Engineer: The target is the Cupin 2 conserved barrel domain-containing protein from Candidatus Peregrinibacteria.

Target sequence: MSSADTVQNGETVYAMFFRRDMVVDGIKFLTPPTFPMQVGLMEHPAHHAIEPHKHPAHAFNVQTMSEFLYIERGRIKAIVYDEKWNVLAERELGAGDFLLFFCGGHAINVIEDVRMIEVKQGPYPGDEKAKVYREKPAEAITHP

Starting nanobody, numbered sequentially along the chain: EVQLVESGGGLVQAGGSLRLSCVASGITVDDANLAWYRQPPGNERDWVATIIFEIKVYADSVKGRFTVSRDNAKNTLYLQMNSLEPEDTATYYCWDYDRDIWGQGTLVTVSS

Predicted structure:
Amino acid sequence: MSSADTVQNGETVYAMFFRRDMVVDGIKFLTPPTFPMQVGLMEHPAHHAIEPHKHPAHAFNVQTMSEFLYIERGRIKAIVYDEKWNVLAERELGAGDFLLFFCGGHAINVIEDVRMIEVKQGPYPGDEKAKVYREKPAEAITHP
Amino acid sequence: EVQLVESGGGLVQAGGSLRLSCVASGITVDDANLAWYRQPPGNERDWVATIIFEIKVYADSVKGRFTVSRDNAKNTLYLQMNSLEPEDTATYYCWDYDRDIWGQGTLVTVSS
């Protein structure tokens, strides 16, 4: 059965997780139309045709850095954090699964050797502006 | 065949409330990606609210006043509209955006 695994707090959606065996008839859009990253799942029989078309240019003001990850092979554990680094969710994903991060923080732990495809909101802002890391706590035993 | 039929529109005084219904056939509302749009007289359609999975999002102009919901037993999408203003006057449409299917619309007129 098709269902989304959504990580949210109030009206804020932090992440969504999808499993390889999700079933769709035709097309199912997986993100609200107002989100700056649009993802759909499409299943069509042989000989289906999508007519030639173009997408007109549009200007958008996008202030969030959404990220899509597809697990081609292997296994990961994804951890989702809020803006204050509280853990909101942990999920394991394997081959064929995919996820979206919209806001907050996240971490990826590779469990089995992985190949992933990543699509991120662009343009790339440069190395100094791309990430904010969580500050590590001081070690208790070595720093009495 | 997928069909969407809106109802519940009418004339209402400013400050009043109204609940719109969108009855679906050929799809299950629980699984469907559905939205409400409205078209004020002489204007283009404006987005009002979307429900996808458990996510509900609203246009800024209606946030806090309108609520979208599903009734799976009746296979119906609702739009509860509170604190109505004359600017809410429009024909309201239900949309299945995966299939690009619209309902016929239901007219809401808010008098001052």

Analyst: All structures and binding changes here come from a prediction model's assessment of each interface, not from measurement.

Engineer: What does D31→Y + Y97→S + D98→W do to the nanobody?

Analyst: It is predicted to weaken binding greatly. In the parent, D31 in CDR1 makes a backbone hydrogen bond to target K28. In CDR3, Y97 rests on target F29 and P33, while D98 lies against target K28 and hydrogen-bonds to the F29 backbone. The variant cannot be placed reliably, so which change matters most is unclear.

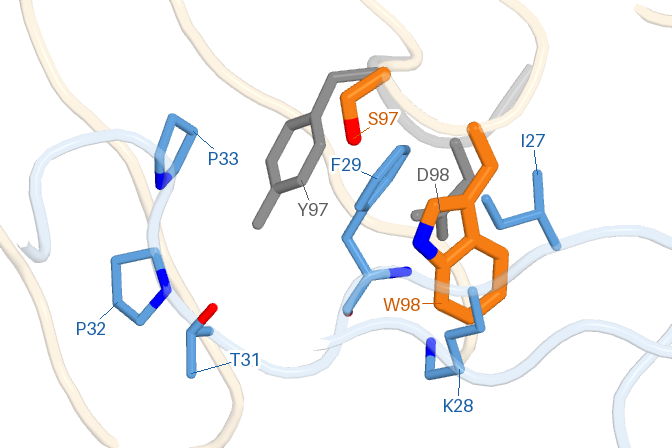
D98→W and Y97→S overlaid on the parent's pose near target K28, F29 and P33, with old side chains gray, new ones orange and target residues blue. Here and below, any dashes link polar atoms that lie close in one sampled model; the text follows the consensus of the predictions, so the two can differ.

Engineer: And A32→S + N33→Y + R99→N?

Analyst: That is a much poorer predicted binder, with no dependable pose. Of these binder residues, only N33 has a steady contact in the parent, a hydrogen bond to the backbone of target F29. A bulky tyrosine may disrupt it, though the other changes could affect loop shape.

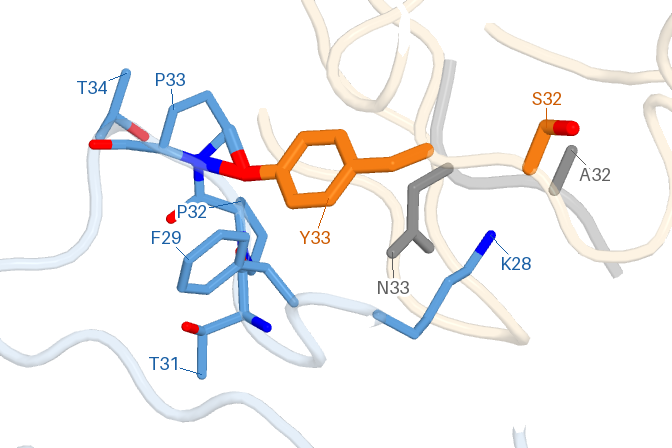
N33→Y and A32→S beside target F29, T31 and P32.

Engineer: What about F53→W alone, in CDR2?

Analyst: Predicted binding is about the same, so the parent stays. Either ring covers target S3, A4, M16, F18, M22 and K28. Tryptophan trades packing on target L30 for a hydrogen bond to its backbone. Elsewhere, binder I55 gains target P32, while binder K63 loses its salt bridge to target E11.

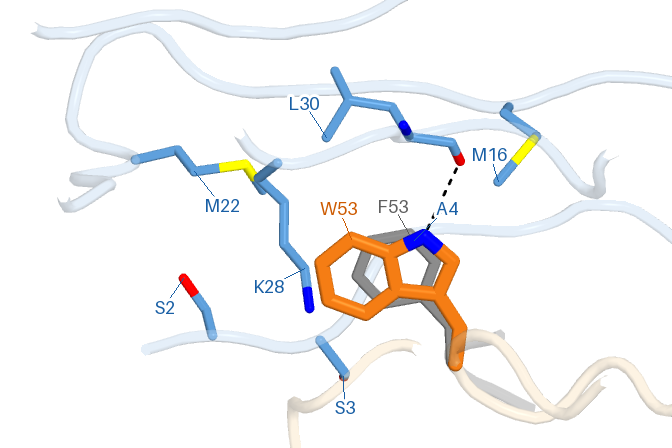
F53→W among target A4, M16, M22, K28 and L30.

Engineer: How does D98→M fare?

Analyst: It is expected to reduce affinity. Methionine's placement is uncertain, but it lacks aspartate's charge and hydrogen bonds poorly, which probably suits it less to target K28 and the F29 backbone.

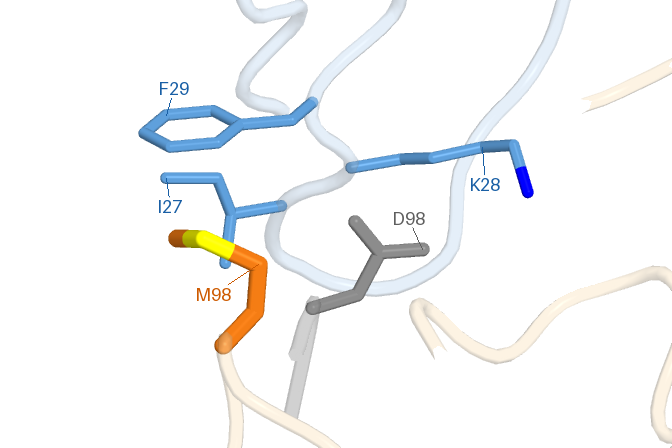
D98→M next to target I27, K28 and F29.

Engineer: What happens with N33→G + I55→L + D98→V?

Analyst: The variant is predicted to bind far more weakly, and its pose is unresolved. It replaces the polar residues that bond to the backbone of target F29 and reshapes the side chain lying on target T6, V13 and M16. I suspect the polar losses, but leucine's effect cannot be separated.

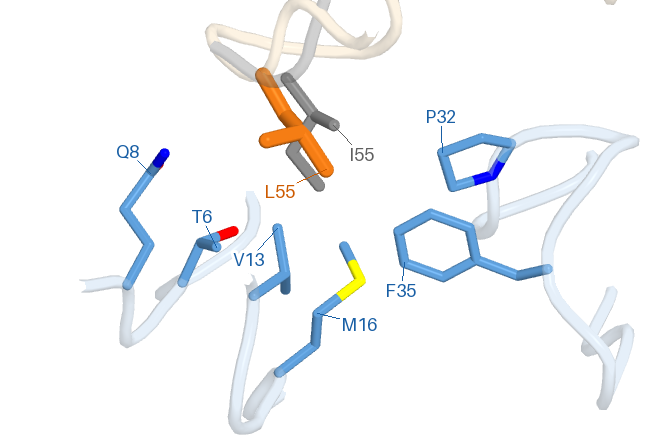
I55→L near target T6, V13 and M16.

Engineer: And F53→P?

Analyst: Proline is predicted to weaken binding. No trustworthy pose emerges, but its small ring is unlikely to cover target M16, F18 and L30 as phenylalanine does, and it may also distort CDR2.

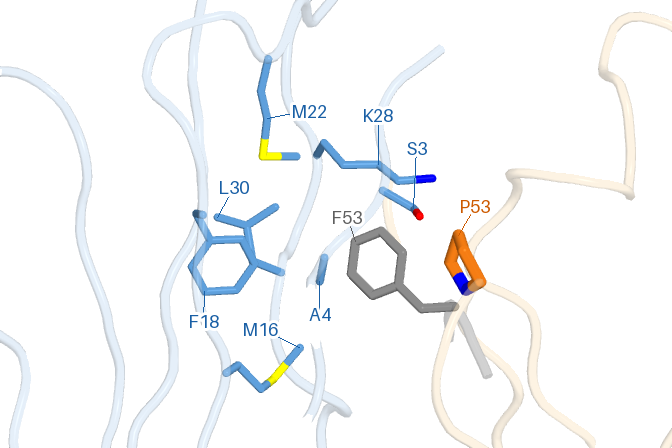
F53→P facing target M16, F18, K28 and L30.

Engineer: What does D98→R give?

Analyst: A much poorer predicted binder. The new contacts are uncertain, but a positive charge replaces a negative one beside target K28. Repulsion could explain why arginine fares worse than neutral methionine.

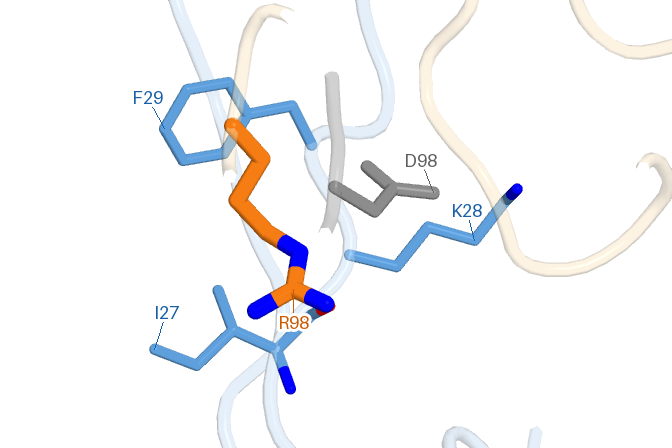
D98→R alongside target I27, K28 and F29.

Engineer: How about Y97→E?

Analyst: Expected affinity is essentially unchanged, and the parent is kept. Glutamate still leans on target F29 but leaves P33, which binder W47 picks up. Binder I55 and V57 gain target P32, and the K63 salt bridge to target E11 goes. An aromatic ring therefore seems dispensable at 97.

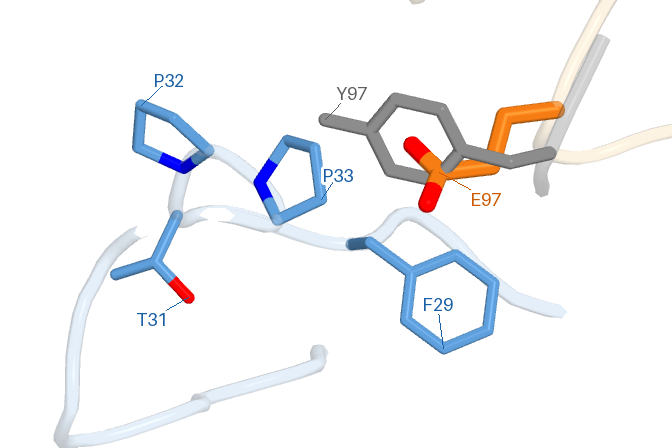
Y97→E by target F29 and P33.

Engineer: And I52→P?

Analyst: This variant is predicted to bind more weakly. The parent's I52 lies along target L30, T31 and P32. Proline may shorten that reach or strain the binder's backbone, though there is no reliable structure to confirm either.

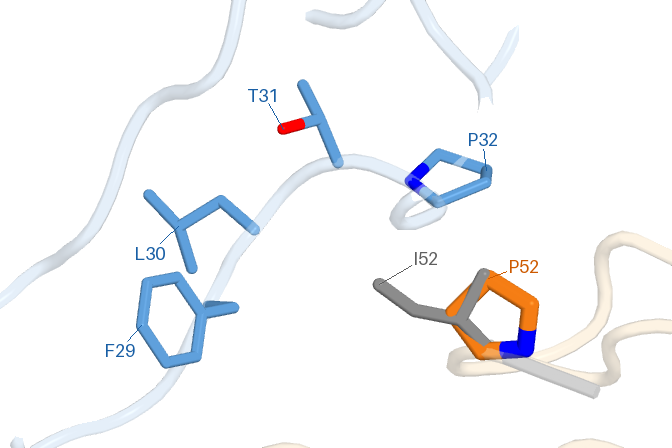
I52→P opposite target L30, T31 and P32.

Engineer: What comes of D31→P + N33→Q + I55→F?

Analyst: Together they are expected to reduce affinity sharply, leaving the pose undetermined. Proline could disturb the backbone bond to target K28, glutamine may be too long for the bond to target F29, and phenylalanine may crowd target T6, V13 and M16. None can be blamed individually.

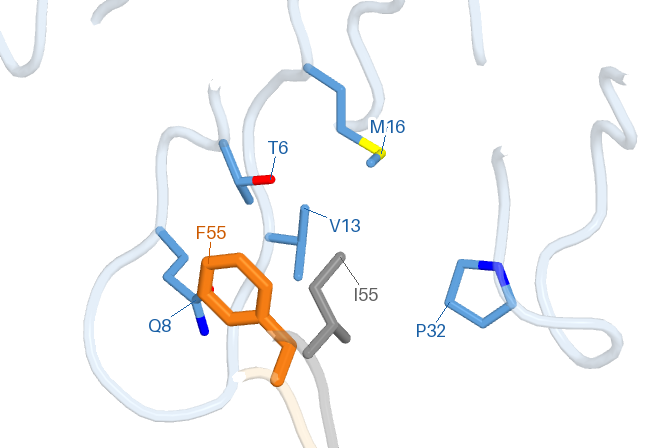
I55→F overlaid on the parent's pose near target T6, V13 and M16.

Engineer: And D31→Q + I52→Y + F53→K?

Analyst: That set is predicted to weaken binding greatly too. Without a credible pose, I can only infer that lysine brings charge onto the greasy patch around target M16 and F18, while tyrosine may be too large against target L30 to P32.

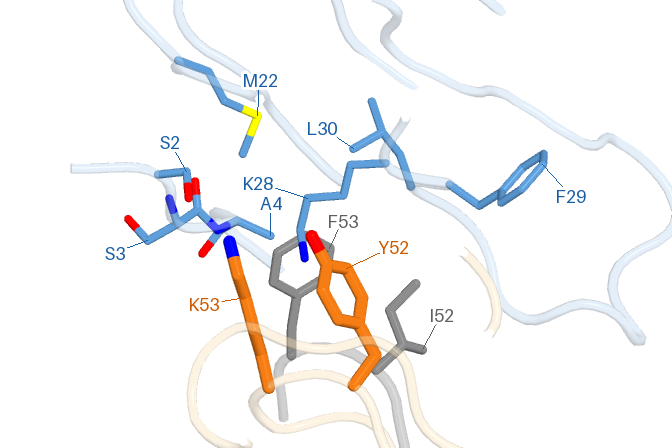
F53→K and I52→Y overlaid on the parent's pose by target M22, K28 and L30.

Engineer: What does V57→L do?

Analyst: It is predicted to strengthen binding, and this variant becomes the parent. Valine touches only target F35, whereas leucine also reaches target E11 and P32. Next door, binder Y58 gains a backbone hydrogen bond to target E11. The extra carbon seems to fill space that valine leaves open, while keeping a nonpolar surface against the target's rings.

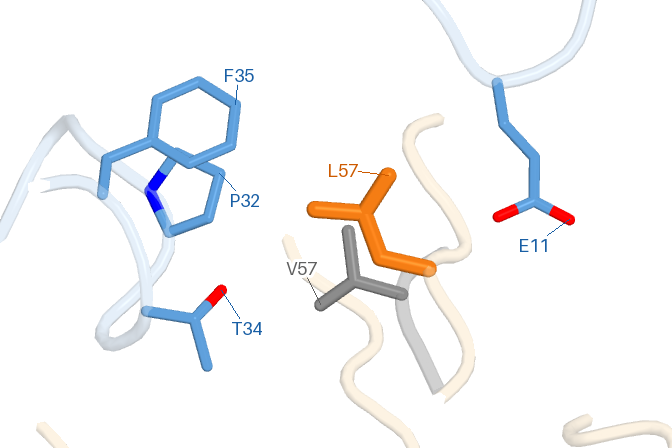
V57→L amid target E11, P32 and F35.

Engineer: On that parent, what about I52→L + F53→W + Y58→R?

Analyst: The variant is predicted to bind more tightly, so all three changes carry forward. R58 keeps the backbone bond to target E11 and adds a salt bridge with it. L52 holds target T31 and P32 but releases L30, and W53 covers the hydrophobic patch while leaving target S2 and S3. Binder N33 gains a bond to the backbone of target T31, and binder T50 and Y97 reach target P32 and Q38, respectively. The charge pair is a plausible contributor, since tryptophan alone makes little difference on the starting design, but its share is not isolated.

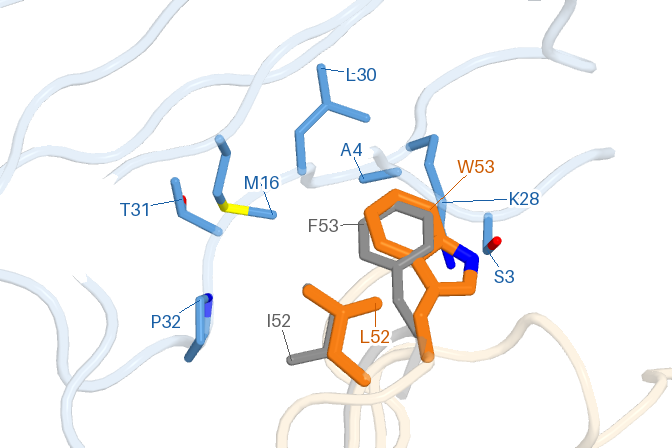
F53→W and I52→L with target M16, K28, L30, T31 and P32.

Engineer: How does W53→F + L57→E + R58→Y compare?

Analyst: It is a far poorer predicted binder. F53 lacks tryptophan's contacts with target M22 and L30. E57 keeps target F35 and hydrogen-bonds to T34, but loses target E11 and P32, and Y58 has no stable partner. Because F53 and Y58 both occur in earlier parents, I suspect the glutamate, which puts a negative charge near target E11, though the reversions may contribute.

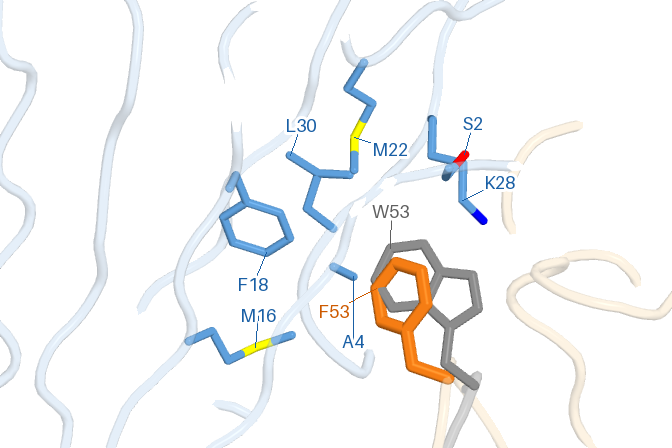
W53→F against target M16, F18, M22 and L30.

Engineer: And E54→Y + I55→M + D98→E?

Analyst: These are expected to reduce affinity substantially. E54 only grazes target A4 and Q8, whereas Y54 settles on target A4 and M16 and bonds to the L30 backbone, and binder W53 loses target M16. M55 gives up target T6 and M16. E98 retains the parent's salt bridge to target K28 and bond to F29, but binder N33 loses target T31. Tyrosine may be competing with its neighbours for the same surface, so new contacts need not mean a better fit.

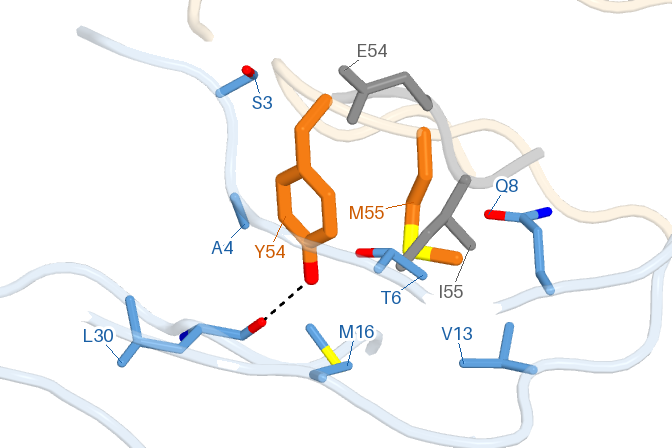
I55→M and E54→Y around target A4, T6, V13 and M16.

Engineer: What about E54→S + R58→H + R99→H?

Analyst: This combination is expected to enhance affinity and becomes the parent. The small S54 hydrogen-bonds to target Q8, which glutamate only brushes. H58 keeps the backbone bond to target E11 and replaces arginine's salt bridge with a hydrogen bond, while binder K63 now pairs with that charge. H99, like R99, makes no lasting target contact. The gain plausibly comes from the polar network at target Q8 and E11, but no single change can take credit.

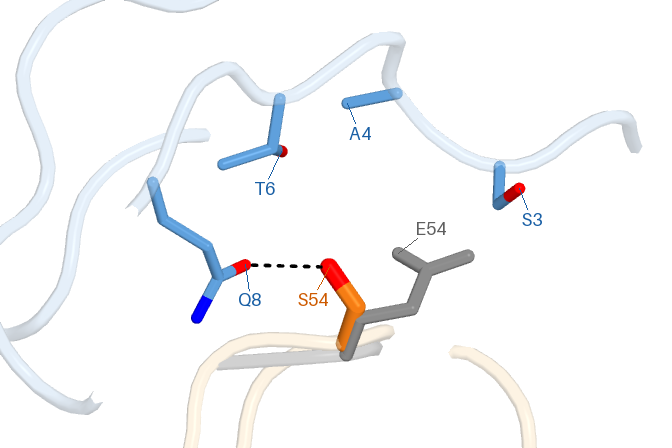
E54→S near target A4, T6 and Q8.

Engineer: And N33→H + L52→M + S54→V?

Analyst: The variant is predicted to bind more weakly, so the parent stands. H33 keeps the bond to target F29 and touches K28, but loses the bond to T31. V54 has no hydroxyl to offer target Q8. M52 adds target L30, yet binder T50 and Y97 lose target P32 and Q38. The lost hydrogen bonds may outweigh the new packing.

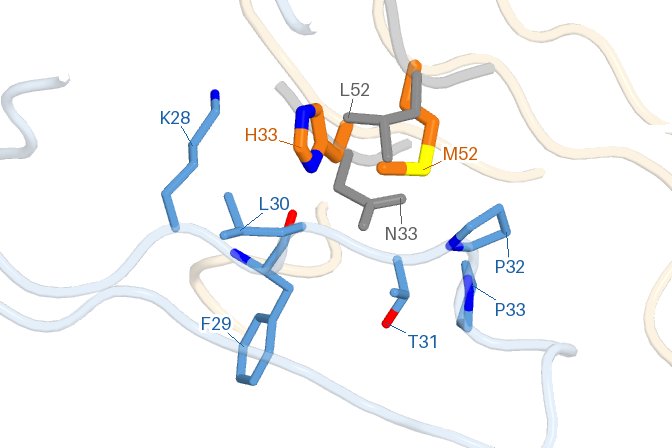
L52→M and N33→H beside target K28, F29, L30 and T31.

Engineer: Which design is best overall?

Analyst: The one carrying I52→L + F53→W + E54→S + V57→L + Y58→H + R99→H, which is predicted to bind far more tightly than the start.

Its sequence: EVQLVESGGGLVQAGGSLRLSCVASGITVDDANLAWYRQPPGNERDWVATILWSIKLHADSVKGRFTVSRDNAKNTLYLQMNSLEPEDTATYYCWDYDHDIWGQGTLVTVSS

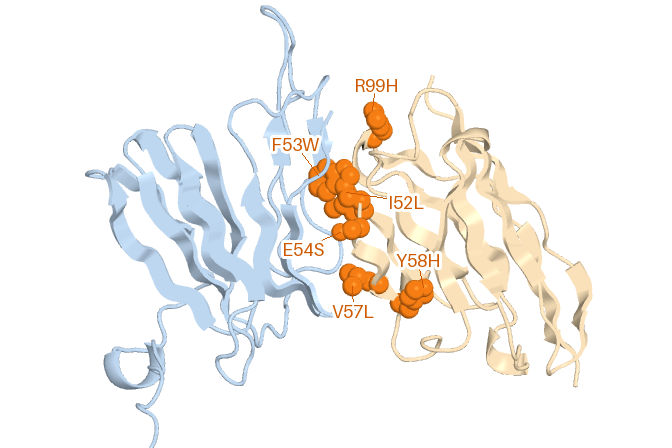
The whole final complex, with the target pale blue, the binder pale orange and side chains that differ from the start as orange spheres.

Engineer: So what does this target want from a binder?

Analyst: The predictions favor a hydrophobic CDR2 flanked by polar contacts. That means an aromatic ring at binder 53, phenylalanine or tryptophan, over target M16, F18 and L30, with aliphatic side chains at binder 52, 55 and 57 around target P32. Leucine at 57 is the only gain traced to a single change.

Around that core, they favor binder N33 bonding to the backbone of target F29 and T31, and binder D98 beside target K28. With evidence only from combined changes, they also favor a small polar residue at 54 for target Q8 and a hydrogen-bonding one at 58 for target E11. Binder 97 is more tolerant, accepting glutamate.

They argue against proline at binder 52 or 53 and methionine or arginine at 98. Less certainly, they disfavor replacing binder N33 or I55, or placing lysine at 53, tyrosine or valine at 54, or an acid at 57.